A design review of a nanobody against a DUF1858 domain-containing protein

The starting design is a nanobody (VHH) of 118 residues with no reliably predicted way of sitting on its target, a DUF1858 domain-containing protein from Chloroflexota. All structures and outcomes here come from computation, not from an assay.

Target sequence: MLYTLKSKAGELLKDKIAVEILEKYVPGITKNPLVTLAKQMPLEKILTLPQAKQAGITEEMLTKLLDEINARKK

Starting design: EVQLLESGGGEVQPGGSLRLSCAASGFTFSRYIMHWYRQAPGKQREWVSTIFLNGFASYAESVKGRFTISRDNAKNTLYLQMSSLRAEDTAVYYCARLDFFRPEDTVWGQGTLVTVKP

Structure prediction before any mutation:
Amino acid sequence: MLYTLKSKAGELLKDKIAVEILEKYVPGITKNPLVTLAKQMPLEKILTLPQAKQAGITEEMLTKLLDEINARKK
Amino acid sequence: EVQLLESGGGEVQPGGSLRLSCAASGFTFSRYIMHWYRQAPGKQREWVSTIFLNGFASYAESVKGRFTISRDNAKNTLYLQMSSLRAEDTAVYYCARLDFFRPEDTVWGQGTLVTVKP
């Protein structure tokens, strides 16, 4: 399955390949309380949260992560 | 000339405490996620802790509850408070600014040695 910015964060967190890539680029990210708070939200909505901006999460980062995750799942 | 300089390492008895510092210069410290890593003799460098821009922190399971990462953006300084130290914590500790988009721009400090005596 392929992920987009409309995918929910929780879907990525259940995917071992997605988690591996997330931890490669941002060690500790899957243990961050902000991630668990937002797991029912689409990634694009997470970008609008003040907590995400304060954590340093950008659309460019998510796009790069999604591209790599999707390439690994083909 | 981005630089990270660790300090505060030394010898300590088991159960003891140390506070490591990492002085940052040459970049806007408050805009970066910062990390601590360590490397024990003969082993690969391993992740220890991460602090995000808003101060949330994540830890490796092996140090959780014993180590506390913090930052002071006004002083451009990253900290690692280590307590209940064990022999397996003996390592050179590095602070790092990882660069997500340009991995060649990742910055490591020189490291500071922490030795927990047997």

Residues are numbered sequentially along each chain, not by an antibody scheme. Each mutant is made from, and compared with, the best design so far, called the working design.

In silico, I33->W in CDR1 with F52->W and S58->A in CDR2 should greatly raise affinity for the target. The binder now takes a definite position. Its W33 rests against target V26 and M61 and hydrogen-bonds to the backbone of target A55. Binder W52 covers target V26, G28, I29, N32 and A55, while binder A58 lies against target G28 and K31. The broad indole rings probably suit this largely nonpolar surface, though no mutation can be credited alone. This mutant becomes the working design.

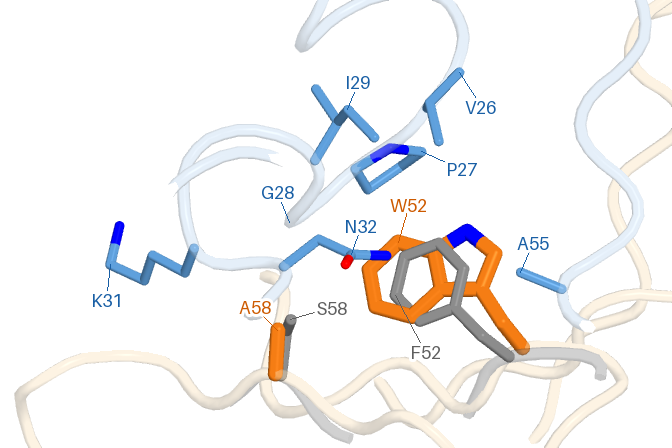
F52->W and S58->A near target V26, G28, I29, K31, N32 and A55, with old side chains in gray, new ones in orange and target residues in blue. Throughout, dashed lines are the polar contacts of just the one model drawn; the text follows the consensus of the predictions, so the two can differ.

If L98->F is made in CDR3, the binder is predicted to bind worse. The leucine touches target P27, and the phenylalanine keeps that contact while also reaching target Y25. The added contact does not explain the decline, and the working design keeps L98.

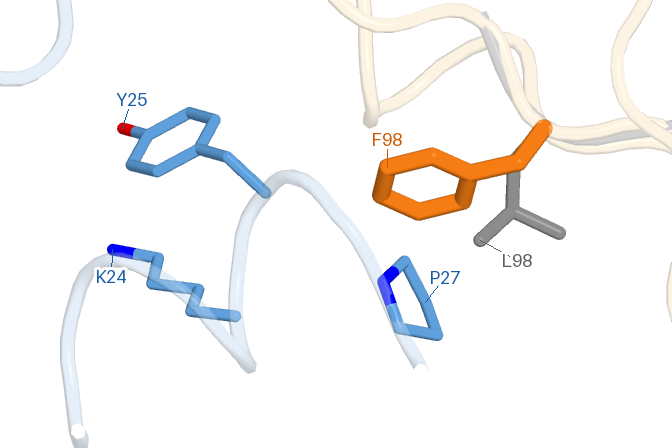
L98->F beside target K24, Y25 and P27.

Predicted affinity for the mutant with W33->L, W52->L and T106->R goes down sharply, and the binder no longer has a dependable placement. Binder T106, in CDR3, has no lasting contact to lose, whereas the tryptophans lie over target V26 and its neighbors. Leucine may be too small to replace them, and its side chain cannot donate the hydrogen bond that binder W33 does.

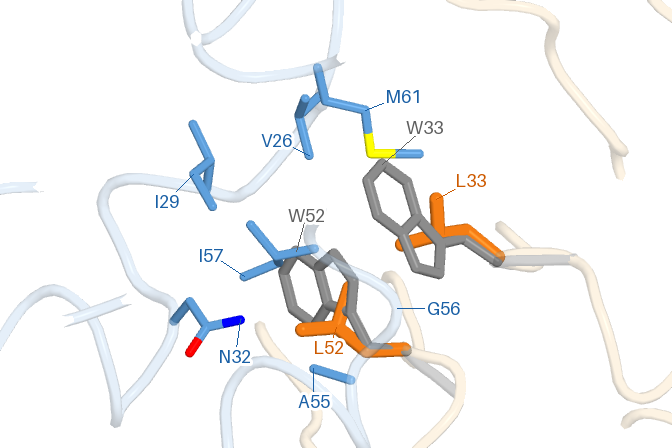
W52->L and W33->L laid onto the working design's pose, near target V26, I29, A55 and M61.

In silico, the CDR2 mutations L53->F, F56->S and A57->W should together lower affinity. Binder F53 lacks the leucine's backbone hydrogen bond with target A55, and binder S56 gives up packing against target L34 and Q51. Where binder A57 only grazes the target, W57 lies across target V26, G28, I29, N32 and V35 and adds hydrogen bonds. However, binder W33 loses target M61, binder W52 loses target V26, and binder T50 loses its hydrogen bond to the backbone of target P27. The new contacts seem to displace more useful ones, and the mutations are dropped.

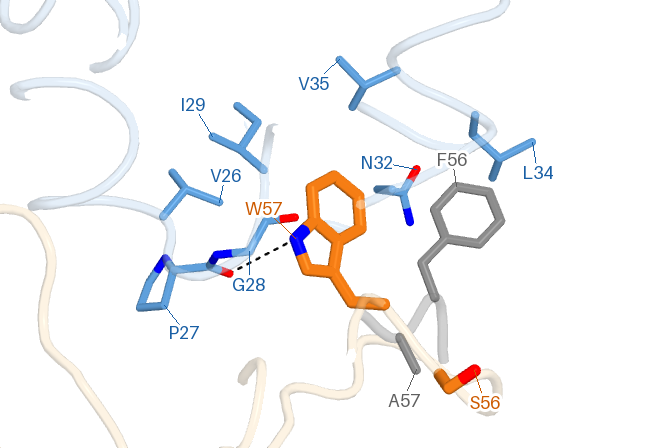
A57->W and F56->S with target V26, P27, G28, I29, N32, L34 and V35.

If W52->H, N54->I and F100->W are made, binding is expected to be much worse, and no convincing complex emerges. All three alter well-connected positions. Histidine offers less surface than binder W52, and isoleucine lacks the amide of binder N54, which hydrogen-bonds to the backbone of target Q51. Binder F100, in CDR3, sits among target Y25, V26, M61, K64 and L65, where tryptophan may fit poorly. Any of these could be responsible.

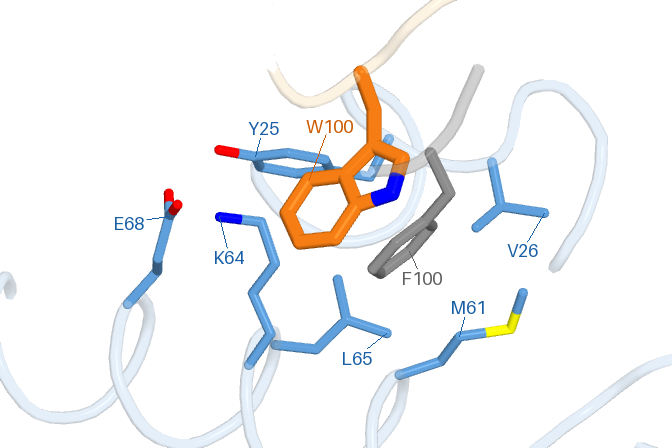
F100->W superimposed on the working design's pose, among target Y25, V26, M61, K64 and L65.

Predicted affinity for the mutant carrying W33->Y, L53->F and A58->G falls steeply, and its position on the target becomes uncertain. Tyrosine is aromatic but may not reach both target M61 and the backbone of target A55 as the tryptophan does. Phenylalanine changes the shape presented to target A55 and G56, and glycine removes the methyl group next to target G28 and K31. These effects cannot be separated here.

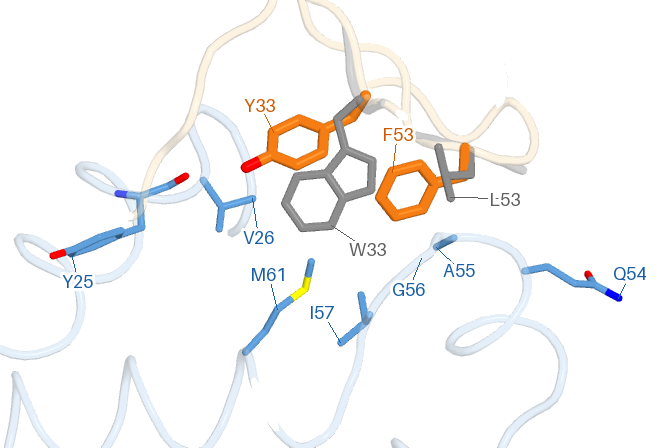
W33->Y and L53->F laid onto the working design's pose, near target V26, A55, G56 and M61.

In silico, R102->N should leave affinity about the same. Neither side chain at this CDR3 position keeps in contact with the target, which probably explains why removing the positive charge matters so little. The working design keeps R102.

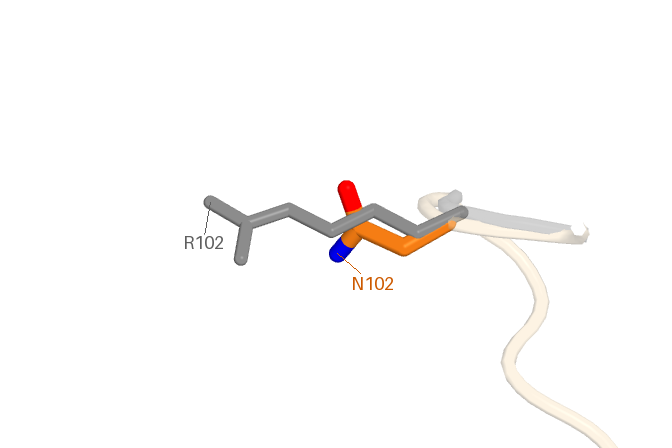
R102->N, with no target residue close enough to be drawn.

If T106->R is made alone, the binder is predicted to bind worse. The threonine has no regular partner on the target, and the arginine just brushes target K24. Bringing positive charges together could be unfavorable, but so faint a contact is weak evidence for that. The working design is unchanged.

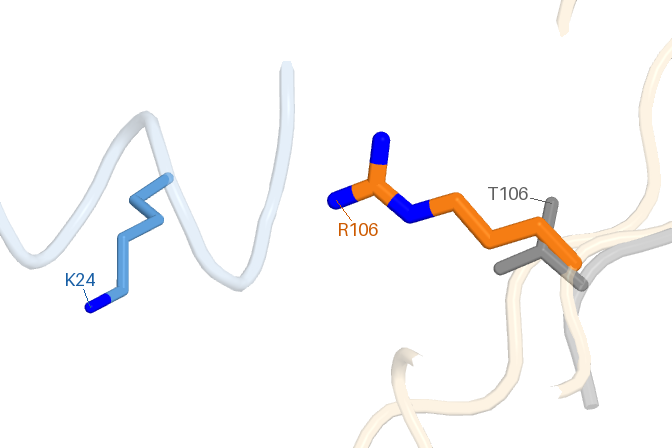
T106->R beside target K24.

Predicted affinity for the T50->V, S-for-A and F101->R combination, where the middle mutation is A58->S, goes down a long way, leaving no well-defined binding mode. Valine resembles binder T50 in shape but lacks a hydroxyl to bond with the backbone of target P27. Serine puts a polar group back beside target G28 and K31. Arginine replaces a CDR3 ring that lies on target E60, M61 and K64, and any attraction to the glutamate appears insufficient to rescue the combination.

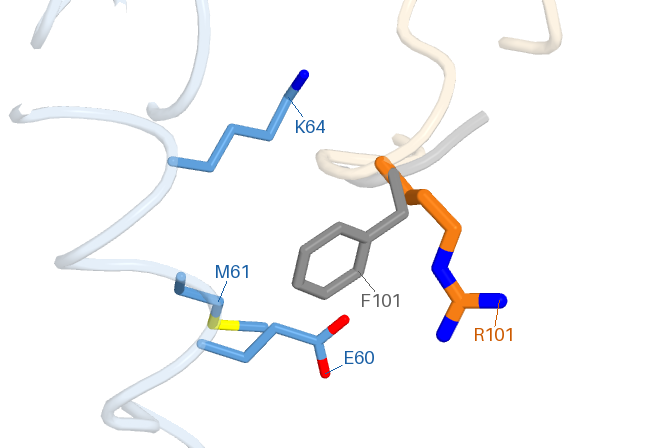
F101->R overlaid on the working design's pose, with target E60, M61 and K64.

In silico, N54->W should greatly lower affinity, and the binder can no longer be placed reliably. Binder N54 hydrogen-bonds to the backbone of target Q51, pairs its own backbone with that of target Q54, and nestles against target Q54 and A55. This single mutation shows that the position matters. A small polar side chain probably fits the end of this target helix in a way that a hydrophobic replacement cannot.

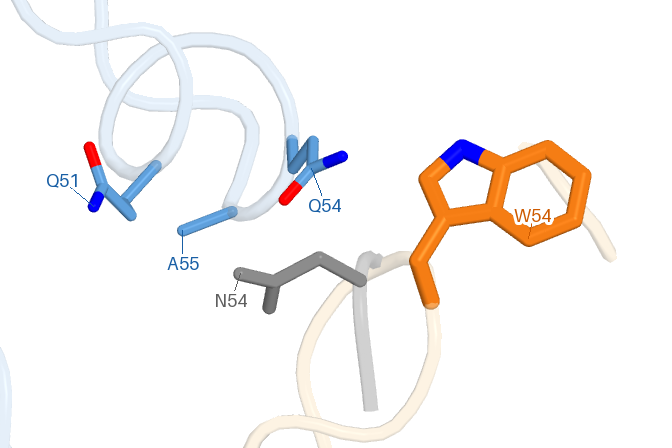
N54->W with target Q51, Q54 and A55.

If L98->W, F100->Y and F101->T are made together in CDR3, the binder is expected to bind far worse, with no settled arrangement on the target. Tryptophan adds bulk over target P27, tyrosine brings a hydroxyl to the mostly hydrophobic patch around target V26, M61 and L65, and threonine removes the ring lying along target E60, M61 and K64. Disturbed nonpolar packing is a plausible cause, though each mutation's share is unknown.

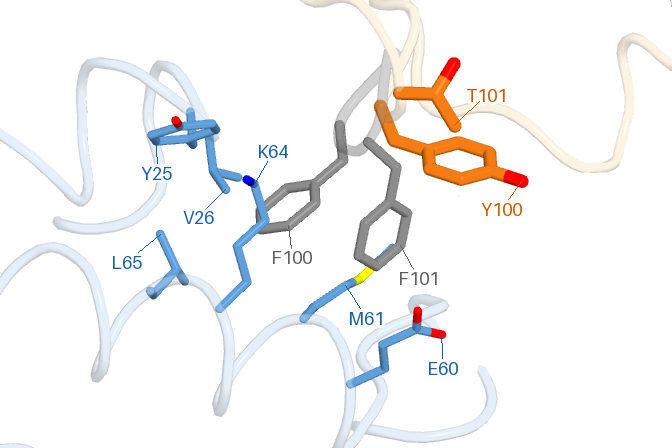
F100->Y and F101->T laid onto the working design's pose, near target Y25, V26, E60, M61, K64 and L65.

Predicted affinity for the F56->L mutant goes up. At this CDR2 position the phenylalanine leans on target L34 and Q51, whereas the leucine meets target P33 instead. The smaller side chain may settle more easily against this helix while staying hydrophobic, although the contacts alone do not make the gain obvious. The working design now includes L56.

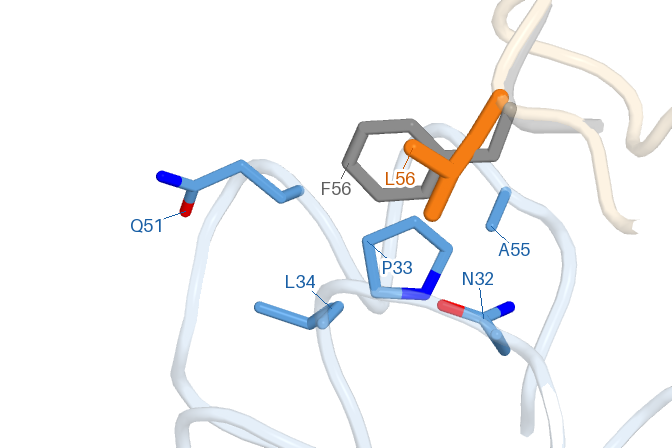
F56->L near target N32, P33, L34, Q51 and A55.

In silico, W33->I, W52->L and L56->F should lower affinity severely, and the complex loses its definition. The mutations at positions 33 and 56 restore starting residues. Binder W33 in the working design touches target V26, I57 and M61 and bonds to the backbone of target A55, while binder W52 spans the neighboring target loop. As before, smaller aliphatic residues seem unable to stand in for the pair of indoles, though undoing the gain at position 56 may contribute.

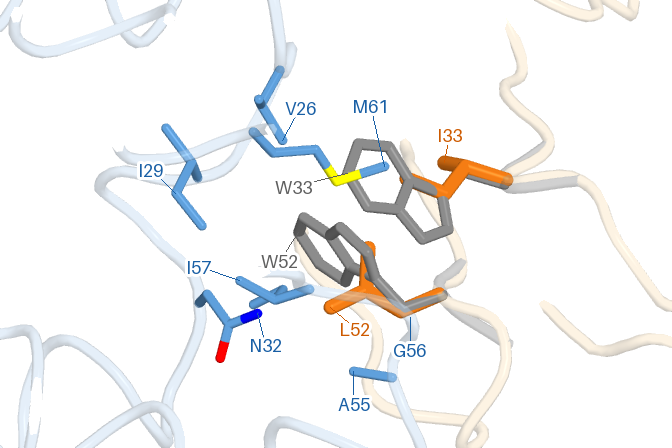
W52->L and W33->I superimposed on the working design's pose, with target V26, I29, N32, A55, I57 and M61.

If N54->L, L56->Y and F101->R are made, modelled binding is much weaker and no trustworthy placement remains. The binder loses its amide next to target Q51, regains a large ring near target P33, and trades the ring on target M61 for a charged side chain. Both mutants containing R101 fare badly, but neither tests it alone.

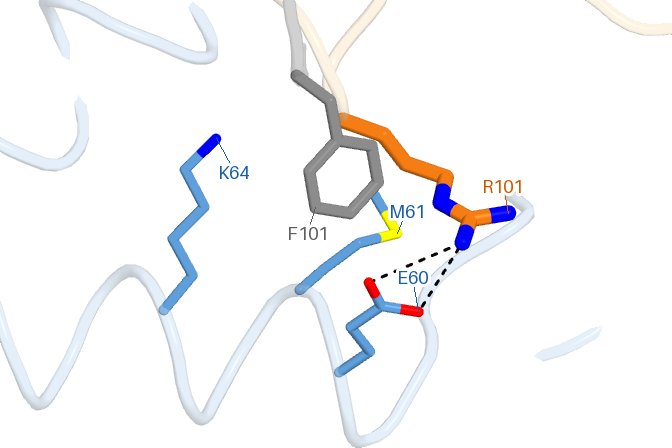
F101->R beside target E60, M61 and K64.

Predicted affinity for the mutant combining L98->F, R102->N and T106->R goes up. Binder F98 touches target P27 as the leucine does, this time without reaching target Y25. Binder position 102 still has no stable contact, and binder R106 only skims target K24. These contacts do not explain the gain. Made singly, two of the mutations were unfavorable and one was neutral, so their effect may depend on each other or on binder L56, which was absent then. All three enter the working design.

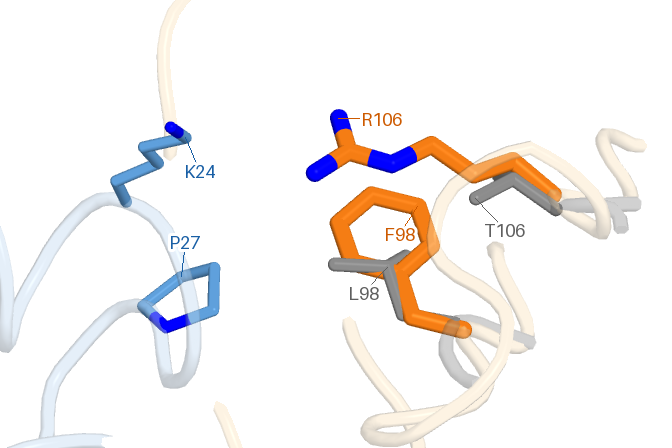
L98->F and T106->R with target K24 and P27.

In silico, N54->L alone should lower affinity greatly. The leucine keeps the packing and backbone pairing with target Q54, but loses the hydrogen bond to target Q51 and the contact with target A55. The disturbance spreads: binder L53 loses its backbone bond with target A55, and binder W52 parts from target G28. Since leucine is close to asparagine in size, the amide is probably what holds this part of CDR2 in register. The working design keeps N54.

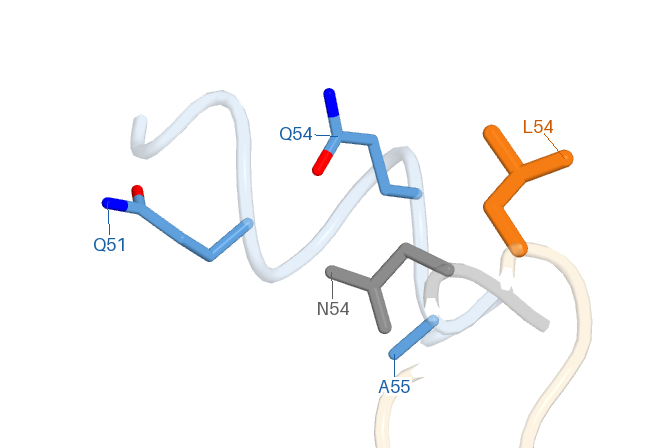
N54->L with target Q51, Q54 and A55.

If F100->L is made, the binder is predicted to bind far worse and has no clear resting place. The phenylalanine bridges target Y25 and V26 and the target helix bearing M61, K64 and L65. Leucine is also hydrophobic, so the size and flat shape of the phenyl ring appear to matter. The mutation is not kept.

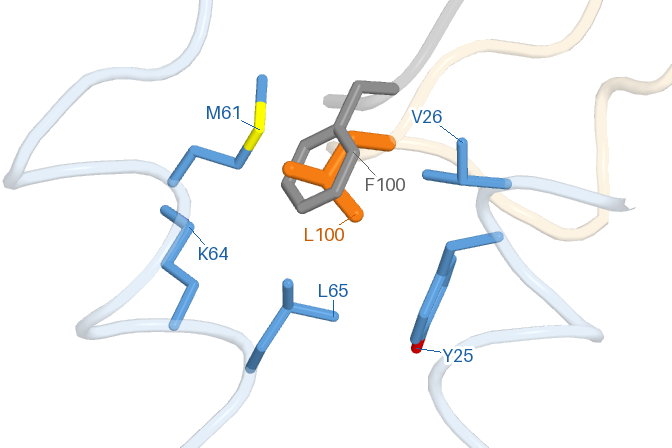
F100->L laid onto the working design's pose, among target Y25, V26, M61, K64 and L65.

The best design overall carries I33->W, F52->W, F56->L, S58->A, L98->F, R102->N and T106->R. It has a confidently modelled interface and is predicted to bind far better than the starting design.

Final design: EVQLLESGGGEVQPGGSLRLSCAASGFTFSRYWMHWYRQAPGKQREWVSTIWLNGLAAYAESVKGRFTISRDNAKNTLYLQMSSLRAEDTAVYYCARFDFFNPEDRVWGQGTLVTVKP

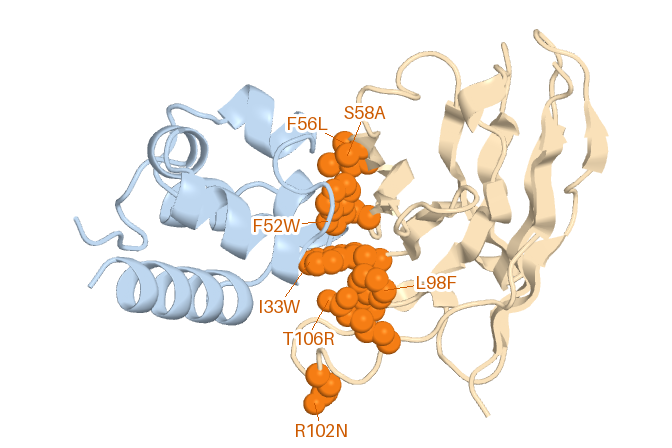
The whole final complex, with the target in pale blue, the binder in pale orange and the side chains that differ from the start as orange spheres.

The predictions favor a binder that lays aromatic rings on the target's V26 to N32 loop and M61 helix while hydrogen-bonding to nearby backbone. Single mutations give the firmest support to binder N54, a small amide at the backbone of target Q51, and binder F100, a phenyl ring between loop and helix. Combined mutations support tryptophans at binder positions 33 and 52, phenylalanine at 101, a hydroxyl at 50, alanine at 58 and leucine at 53. Leucine is preferred to phenylalanine at binder position 56, while binder H35, W47 and F98 cover target P27. Binder F98, N102 and R106 are favored only as a set, in a design containing L56. The predictions argue against hydrophobic replacements for binder N54, shrinking the central aromatic residues, and adding bulk to CDR2 that gains new contacts at the expense of established ones.